The target was an acetylxylan esterase from Planctomycetota, possibly a single domain of it.

Target sequence: MLRSLALAIIGLSLFPTSQVAAEDIRIVPDVVYGHKFGLATTFDVFAPTEEANGAAVLFMVSGGWYSRWSPPEQLQHRMKPLTDKGFTVFAVRHGSSPKFSISEAVADVRRSVRFIRLNAERFKIDPDRIGVFGMSAGGHLSLMLGTASDDGDPKAKDPVLKVSDRVQAVVAYVAPTDLRVAAKDAPDRLPAYERFPALDIDQKTAEPDSPLLHVTSDDAPTLLLAGAKDDLVPIFHSRNIQKAFEEAKVTSKLIEFPEAGHGFGGEDAQKATEAMVDWFVKHLAAE

Starting minibinder sequence: DEEVFYEFMGADFYFYFARKNGKIFAYVEYFHDGEYYDYVYEVEEENVEAFKKALEEFFEELR

This is the structural model for those sequences.
């Protein structure tokens, strides 16, 4: 019924021009950064055609740890607030639920950072000015990169694995930070989590993939954006990791949106985007 | 010449309303059960709030 409402209006519309954004943004689709089980893991690149600032921002394409392809022309308007500031944006896909686990998604996004850093000359970016952001599961993946990165393995056969996956700024929207509360053996597990195959885990398995448990003083500067009315990823996730960042003396900020749930509309969406852009400008562009 | 005047950002869905040449368009994208959907609707001004509400309810149901 509700899908029929959206379909009933389809015949009235023309798609407004996306070609305007293409003139000031260069899109390089489907860059392969890894392989698994005969499949390629890919990202799309959104580069400003002029006035690039040399910094990179990775967008973690994830929700419920599903990672999906979408037409990059549709995504470019969402990247425009960052590309207008001269950032080169990378929309990163990972091995998707239900075929791949959360820890396998984490490994994929770690590899994407190493790959971008290794190929910094190719992408015309500074390998020491890399930020990440995402929403929900994408926020979780961004926080894993901010709290649990490493310097790479100099003895690895794969050149990508020799390179650090450290990031220099994180913005996380409505992110789960303690996956132990979502595990199937968690005492107050929300019934909604049964619908997410990726959360078919126990608390022990959740520990390595819970950013809250990996906060250390050398973690990346982190902005947290959370809805106070979020009943899917309750705001305690953001509050708890903010407290951990403060105790560890990590540069961090939590912005709570009193009327927002698991998403931001209207003025809240605008304020969240502005806060994100300001965070990346402050920590990546101000050298 | 396109002026965005409302945006909703969700993890699995995203929509915005823009004004162009005196007309209003709603751009809607979401994914469900592994499939990607995007639509563009021309919306009469008197229907903008009702359509916005219908989209928000539709996406709550998908959750």
């Amino acid at each position: 019924m509700l899908r029929s409402l959206a379909l009933a209006i389809i015949g009235l519309s023309l798609f407004p021009t996306s070609q305007v954004a293409a003139e000031d943004i260069r899109i390089v689709p489907d860059v392969v950064y890894g392989h698994k089980f005969g499949l390629a893991t890919t990202f799309d690149v959104f580069a400003p055609t002029e006035e690039a600032n040399g910094a990179a921002v990775l967008f973690m394409v994830s929700g419920g740890w599903y990672s999906r392809w979408s037409p990059p022309e549709q995504l470019q308007h969402r990247m425009k607030p960052l590309t207008d500031k001269g950032f080169t944006v990378f929309a990163v896909r990972h091995g998707s639920s239900p075929k791949f686990s959360i820890s396998e998604a984490v490994a994929d996004v770690r590899r994407s950072v190493r790959f971008i850093r290794l190929n910094a000359e190719r992408f015309k970016i500074d390998p020491d000015r890399i930020g990440v952001f995402g929403m929900s599961a994408g926020g979780h993946l961004s926080l894993m990169l901010g709290t649990a990165s490493d310097d790479g393995d100099p003895k690895a056969k794969d050149p990508v694995l020799k390179v650090s996956d450290r990031v220099q700024a994180v913005v996380a929207y409505v992110a789960p930070t303690d996956l132990r509360v979502a595990a199937k053996d968690a005492p107050d597990r929300l019934p909604a989590y049964e619908r997410f195959p990726a959360l078919d885990i126990d608390q022990k398995t959740a520990e390595p993939d819970s950013p809250l448990l990996h906060v250390t003083s050398d973690d990346a500067p982190t902005l947290l954006l959370a809805g106070a009315k979020d009943d899917l990823v309750p705001i305690f996730h953001s509050r708890n990791i903010q407290k951990a960042f403060e105790e560890a003396k990590v540069t961090s900020k939590l912005i709570e949106f009193p009327e927002a749930g698991h998403g931001f509309g209207g003025e809240d969406a605008q304020k969240a985007t502005e806060a994100m852009v300001d965070w990346f400008v402050k920590h990546l562009a101000a050298e | 010449d396109e002026e965005v005047f409302y945006e909703f950002m969700g993890a699995d869905f995203y929509f915005y309303f823009a004004r162009k040449n005196g007309k209003i368009f709603a751009y809607v994208e979401y994914f469900h059960d592994g499939e990607y959907y995007d639509y563009v609707y021309e919306v009469e001004e008197e229907n903008v709030e009702a359509f916005k509400k219908a989209l928000e309810e539709f996406f709550e149901e998908l959750r």

Every structure and change in binding described here was predicted by computation, not measured.

Predicted engagement of the target by the Phe8Leu/Phe31Tyr mutant waned sharply. In the binder's first strand, Phe8 had lain across the target's Gly263, Phe264 and Gly265, whereas leucine reached only Gly265. Tyr31, in the third strand, kept the contact with target Arg68, but the binder moved overall. Glycines leave backbone exposed for a flat ring to cover, so losing the ring was the likelier cause. The starting design remained the current lead.

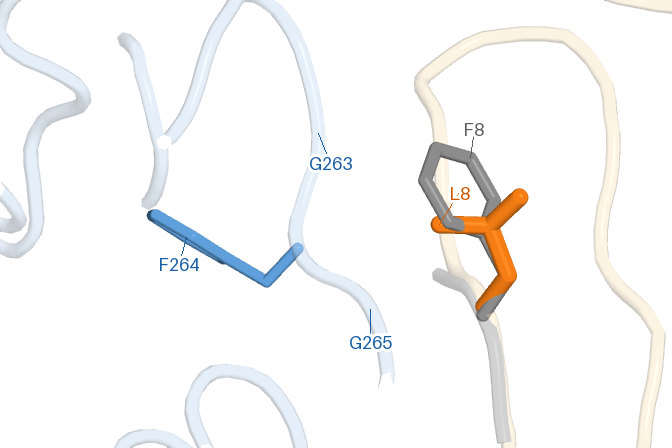
Phe8Leu beside target Gly263, Phe264 and Gly265, with the old side chain gray, the new one orange and target residues blue. Each close-up shows one of several predicted models, with close polar atoms joined by dashes; only those that persist from model to model count as bonds in the text.

The story with Phe8Arg/Ala11Asn/Val40Arg was that predicted binding became far weaker. The binder could no longer be placed reliably, so there were no new contacts to interpret. Polar side chains had replaced the ring at position 8, a loop alanine against target Met135 and a marginal valine in the fourth strand, and their effects could not be separated.

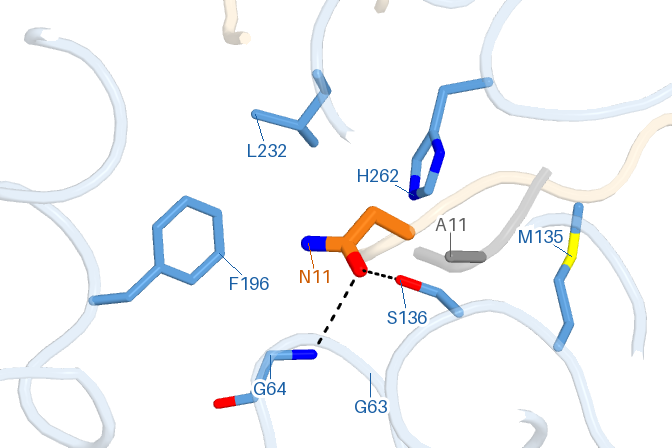
Ala11Asn with target residues including Met135, Ser136 and His262.

Phe25Tyr/Tyr27Phe amounted to a neutral change for predicted binding. Within the binder's third strand, Tyr25 picked up a contact with target Phe15, while position 27 gave up that partner and only grazed target Thr17. One aromatic contact apparently stood in for another, and the current lead was kept.

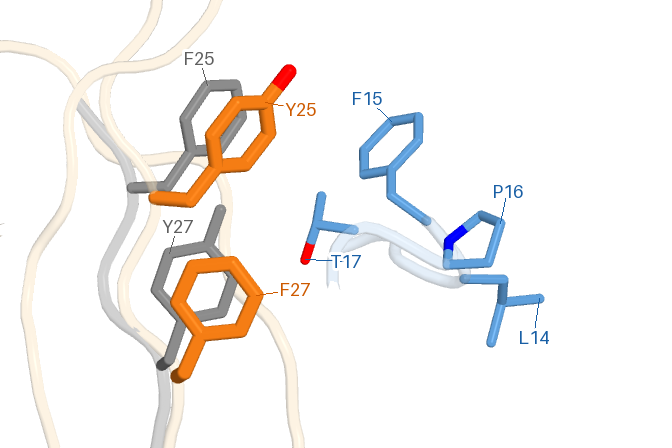
Tyr27Phe and Phe25Tyr near target Phe15 and Thr17.

The His32Gln/Tyr39Gln mutant brought no predicted gain and no loss. The binder's fourth strand lost the contact between Tyr39 and target Ile10, although its Asp38 now met target Gln74. Both glutamines merely brushed the target's N-terminal segment, suggesting that little depended on either position. Neither mutation was retained.

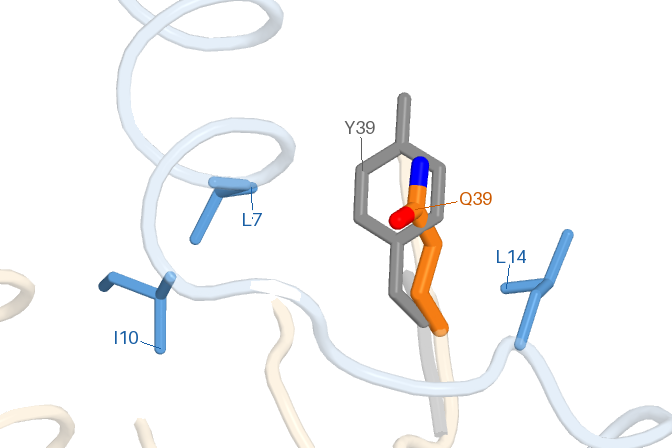
Tyr39Gln near target Leu7, Ile10 and Leu14.

In short, Ala11Pro/Glu35Arg/Phe59Tyr pushed predicted binding upward. In the binder's loop, Ala11 had touched only target Met135, and proline extended that contact to Ser136 and His262. In the binder's helix, Phe59 had lacked a consistent partner, but tyrosine, with its added hydroxyl, hydrogen-bonded to the backbone of target His262. Position 35 stayed clear of the target. A snugger, stiffer loop and the new bond could each have helped, and the mutant became the current lead with all three mutations.

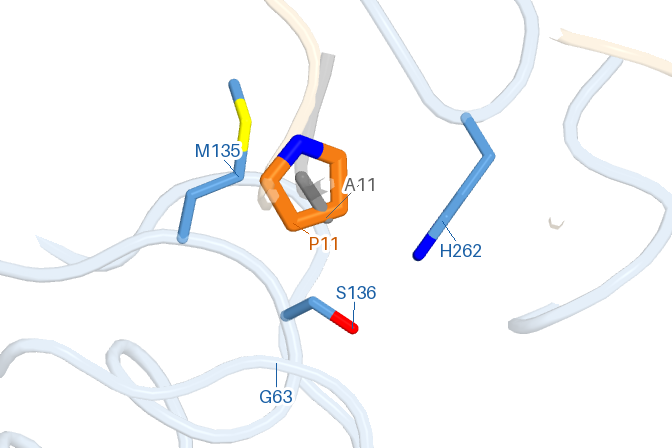
Ala11Pro beside target Met135, Ser136 and His262.

For this binder, Phe25Tyr/His32Phe was predicted to be binding-neutral. In the current lead, Phe25 rested against target Phe15. Tyrosine let that contact go, and binder position 32 had no regular partner before or after. The Phe15 contact again looked dispensable, and the mutant was set aside.

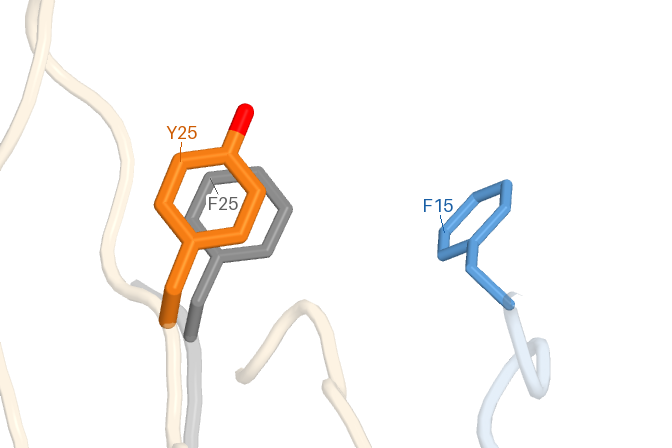
Phe25Tyr near target Phe15.

Modelled engagement by the Tyr14Trp/Tyr41Leu/Tyr59Gln mutant weakened. Trp14, in the binder's second strand, spanned target His77 as well as Arg78, which tyrosine had already reached. However, Leu41 in the fourth strand lost the contact with target Leu12, and Gln59 lost the hydrogen bond to target His262. Those losses plausibly outweighed the larger ring's extra coverage, so the current lead stood.

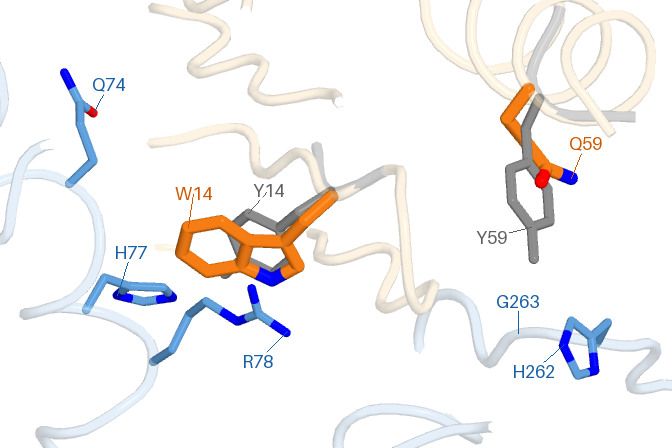
Tyr14Trp and Tyr59Gln with target His77, Arg78 and His262.

As for Glu29Asp/Ala50Leu/Phe58Glu, it was expected to bind about as well as the current lead. In the binder's helix, Leu50 settled against target Ile10, and Glu58 gained contact with target Leu2 and a hydrogen bond to the backbone of Arg3. Binder position 29 stayed peripheral. New contacts with the target's N-terminal segment thus brought no net benefit, perhaps because that stretch was flexible, and the mutations were not kept.

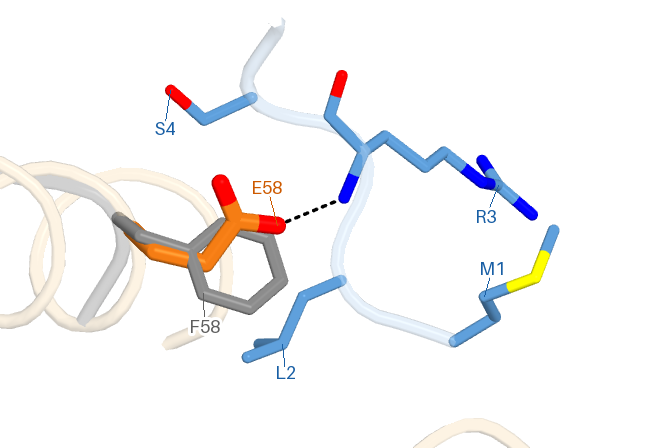
Phe58Glu beside target Met1, Leu2, Arg3 and Ser4.

Phe31Met/Glu42Val came out as a downgrade to predicted binding. Met31 still lay against target Arg68, while Val42, in the binder's fourth strand, lost the glutamate's contact with target Phe15. An aromatic face can suit arginine's flat, charged group better than a flexible methionine does, but the contacts did not settle which mutation was responsible.

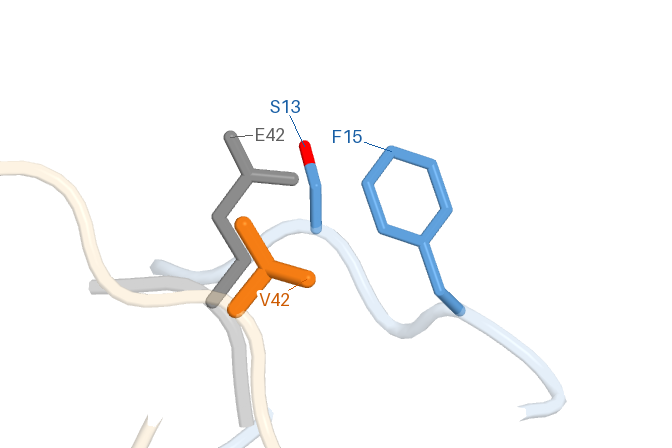
Glu42Val near target Ser13 and Phe15.

The Glu7Asn/Val40Leu/Tyr59Lys mutant was dropped, with far poorer predicted binding. Asn7 preserved the first strand's backbone hydrogen bond to target Gly266, and Leu40 gained a contact with target Phe15. Lys59, like glutamine before it, failed to hold the backbone of target His262. This suggested that tyrosine's rigid reach mattered, although the lost bond alone did not explain why this decline was steeper.

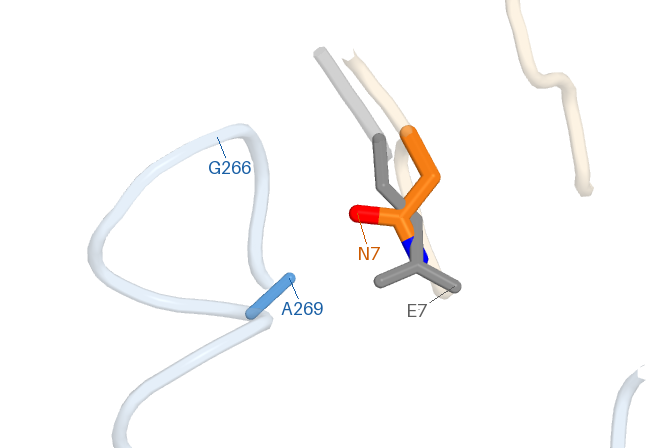
Glu7Asn beside target Gly266 and Ala269.

Overall, Phe31Asn/Val43Ala/Arg63Ala pushed computed binding downward. The binder's terminal Arg63 had formed a salt bridge with target Asp231, touched His262 and hydrogen-bonded through its backbone to Arg195. Alanine did none of this. Asn31 still met target Arg68, and Ala43, in a binder loop, only skimmed target Leu12. Losing the charged anchor was a reasonable explanation, though the ring at position 31 had also gone. The current lead was unchanged.

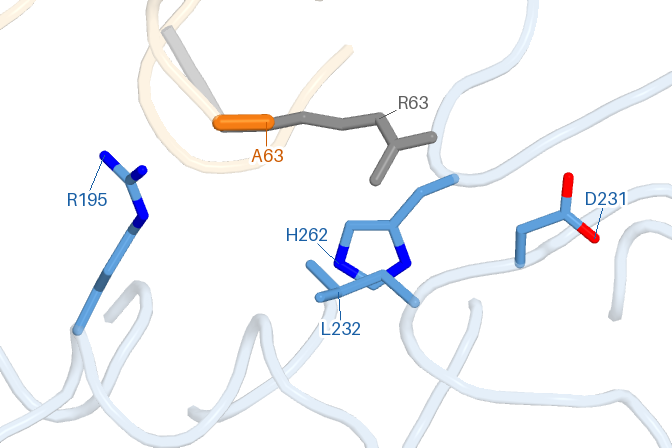
Arg63Ala near target Arg195, Asp231, Leu232 and His262.

In this binder, Phe31Arg/Phe51Arg hindered predicted binding. Arg31 stayed against target Arg68 and added a hydrogen bond to Ser70, but brought its positive charge close to target Arg78. In the binder's helix, Arg51 abandoned the phenylalanine's hydrophobic contacts with target Leu7 and Ile10, and the binder changed position. Repulsion and lost packing could both have contributed, and the mutant was discarded.

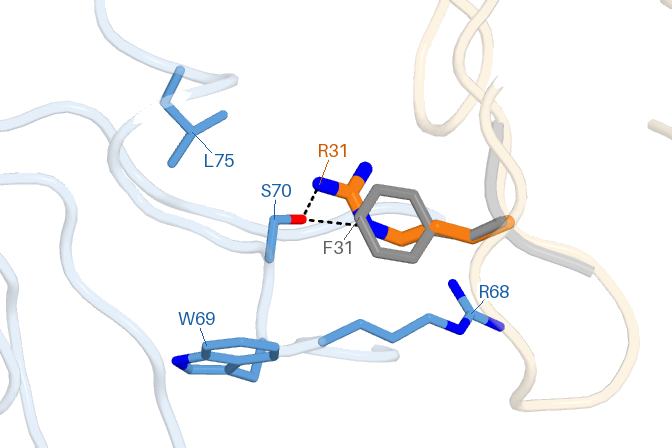
Phe31Arg beside target Arg68, Trp69, Ser70 and Leu75.

Predicted engagement by the Asp12Asn/Asp38Tyr mutant intensified. Tyr38, in the binder's fourth strand, kept the aspartate's hydrogen bond to target Gln74 and also leaned against that residue. Asn12, in a binder loop, gave up a salt bridge with target Arg68, while binder His32 and Phe58 gained contacts with target Leu2 and Leu5, respectively. The added ring may have more than repaid an exposed salt bridge, though neither mutation was tested alone. Both were carried into the current lead.

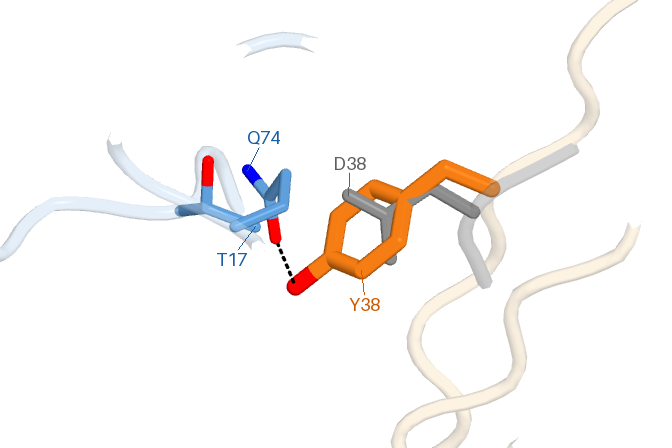
Asp38Tyr beside target Thr17 and Gln74.

The upshot for Glu7Arg/Phe8Leu/Tyr41Ile was much weaker predicted binding. Arg7 kept the backbone bond to target Gly266 and added a hydrogen bond to Gln270, but Leu8 again covered only target Gly265, and Ile41 kept target Leu12 while losing Ile9. The hydrogen bonds from binder Pro11 to target Arg68 and from binder Tyr59 to target His262 also disappeared. This second steep fall with Leu8 strengthened the inference that the ring helped seat the binder, and the current lead stayed.

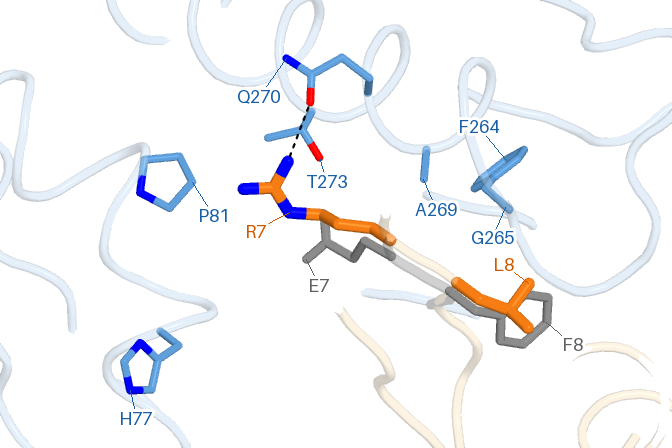
Glu7Arg and Phe8Leu with target residues including Phe264, Gly265 and Gln270.

Glu7Leu/Phe8Tyr/Phe58Gln counted as a downgrade to modelled binding. Leu7 retained the backbone bond to target Gly266 and touched Ala269, and Tyr8 still covered target Gly263 through Gly265. However, Gln58 lost target Leu5, the binder shifted, and its Tyr59 no longer rested on target His262. The decline was milder than in mutants lacking a ring at position 8, but no single cause stood out. None of the mutations was kept.

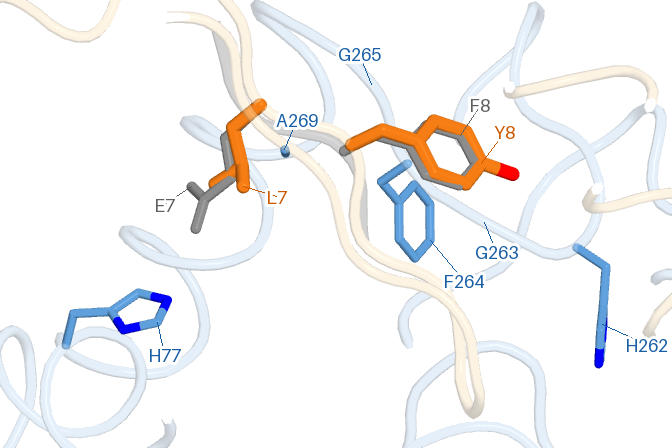
Phe8Tyr and Glu7Leu with target residues including Gly263, Phe264, Gly265 and Ala269.

The Tyr6Pro/Tyr30Phe mutant was rejected, its predicted binding far worse. Tyr6, in the binder's first strand, had covered target Gly265 and Gly266, and proline held neither. Phe30, in the third strand, lost only a glancing contact with target Leu5. Proline removed a ring from the glycine-rich loop and is also poorly suited to strands, making it the more probable cause.

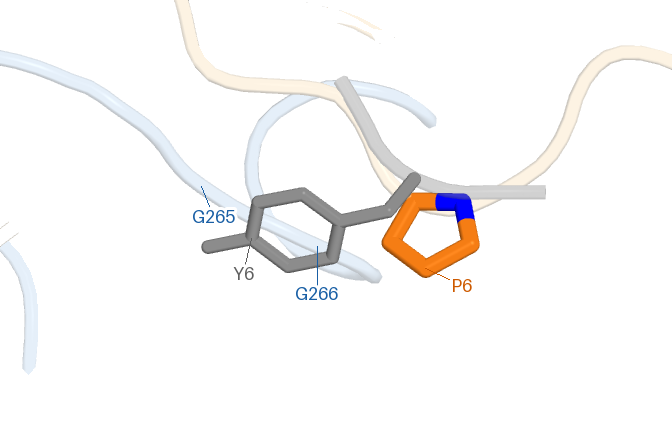
Tyr6Pro beside target Gly265 and Gly266.

The best design overall carried Ala11Pro/Asp12Asn/Glu35Arg/Asp38Tyr/Phe59Tyr. It was predicted to bind far better than the starting design, with a confidently modelled interface.

Final sequence: DEEVFYEFMGPNFYFYFARKNGKIFAYVEYFHDGRYYYYVYEVEEENVEAFKKALEEFYEELR

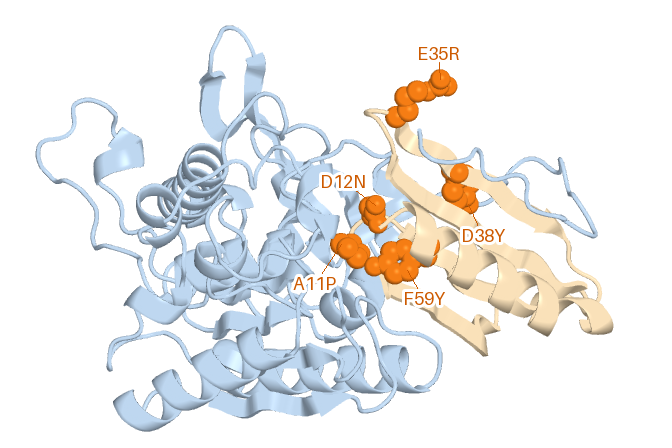
The final complex, with the target pale blue, the binder pale orange and side chains that differ from the start as orange spheres.

The predictions favored a binder whose first strand lay along the target's loop from Gly263 to Gly266, with backbone hydrogen bonds from positions 7 and 9 and flat rings at Tyr6 and Phe8. Around target His262, they favored a compact proline at binder position 11, a hydrogen-bonding tyrosine at 59 and an arginine at 63 that also paired with target Asp231. Binder aromatics lined the neighboring surface, with Phe31 against target Arg68, Tyr38 against Gln74, Tyr16 against His77 and Tyr14 against Arg78.

Because mutations always came in groups, these preferences remained inferences. The predictions argued against replacing Phe8, especially with a nonaromatic residue, and against proline at 6, flexible polar side chains at 59, removal of Arg63 and positive charge at 31. Every mutant that replaced Glu7, Phe31 or Tyr41 also fared worse. Adding contacts with the target's N-terminal segment did not reliably improve predicted binding.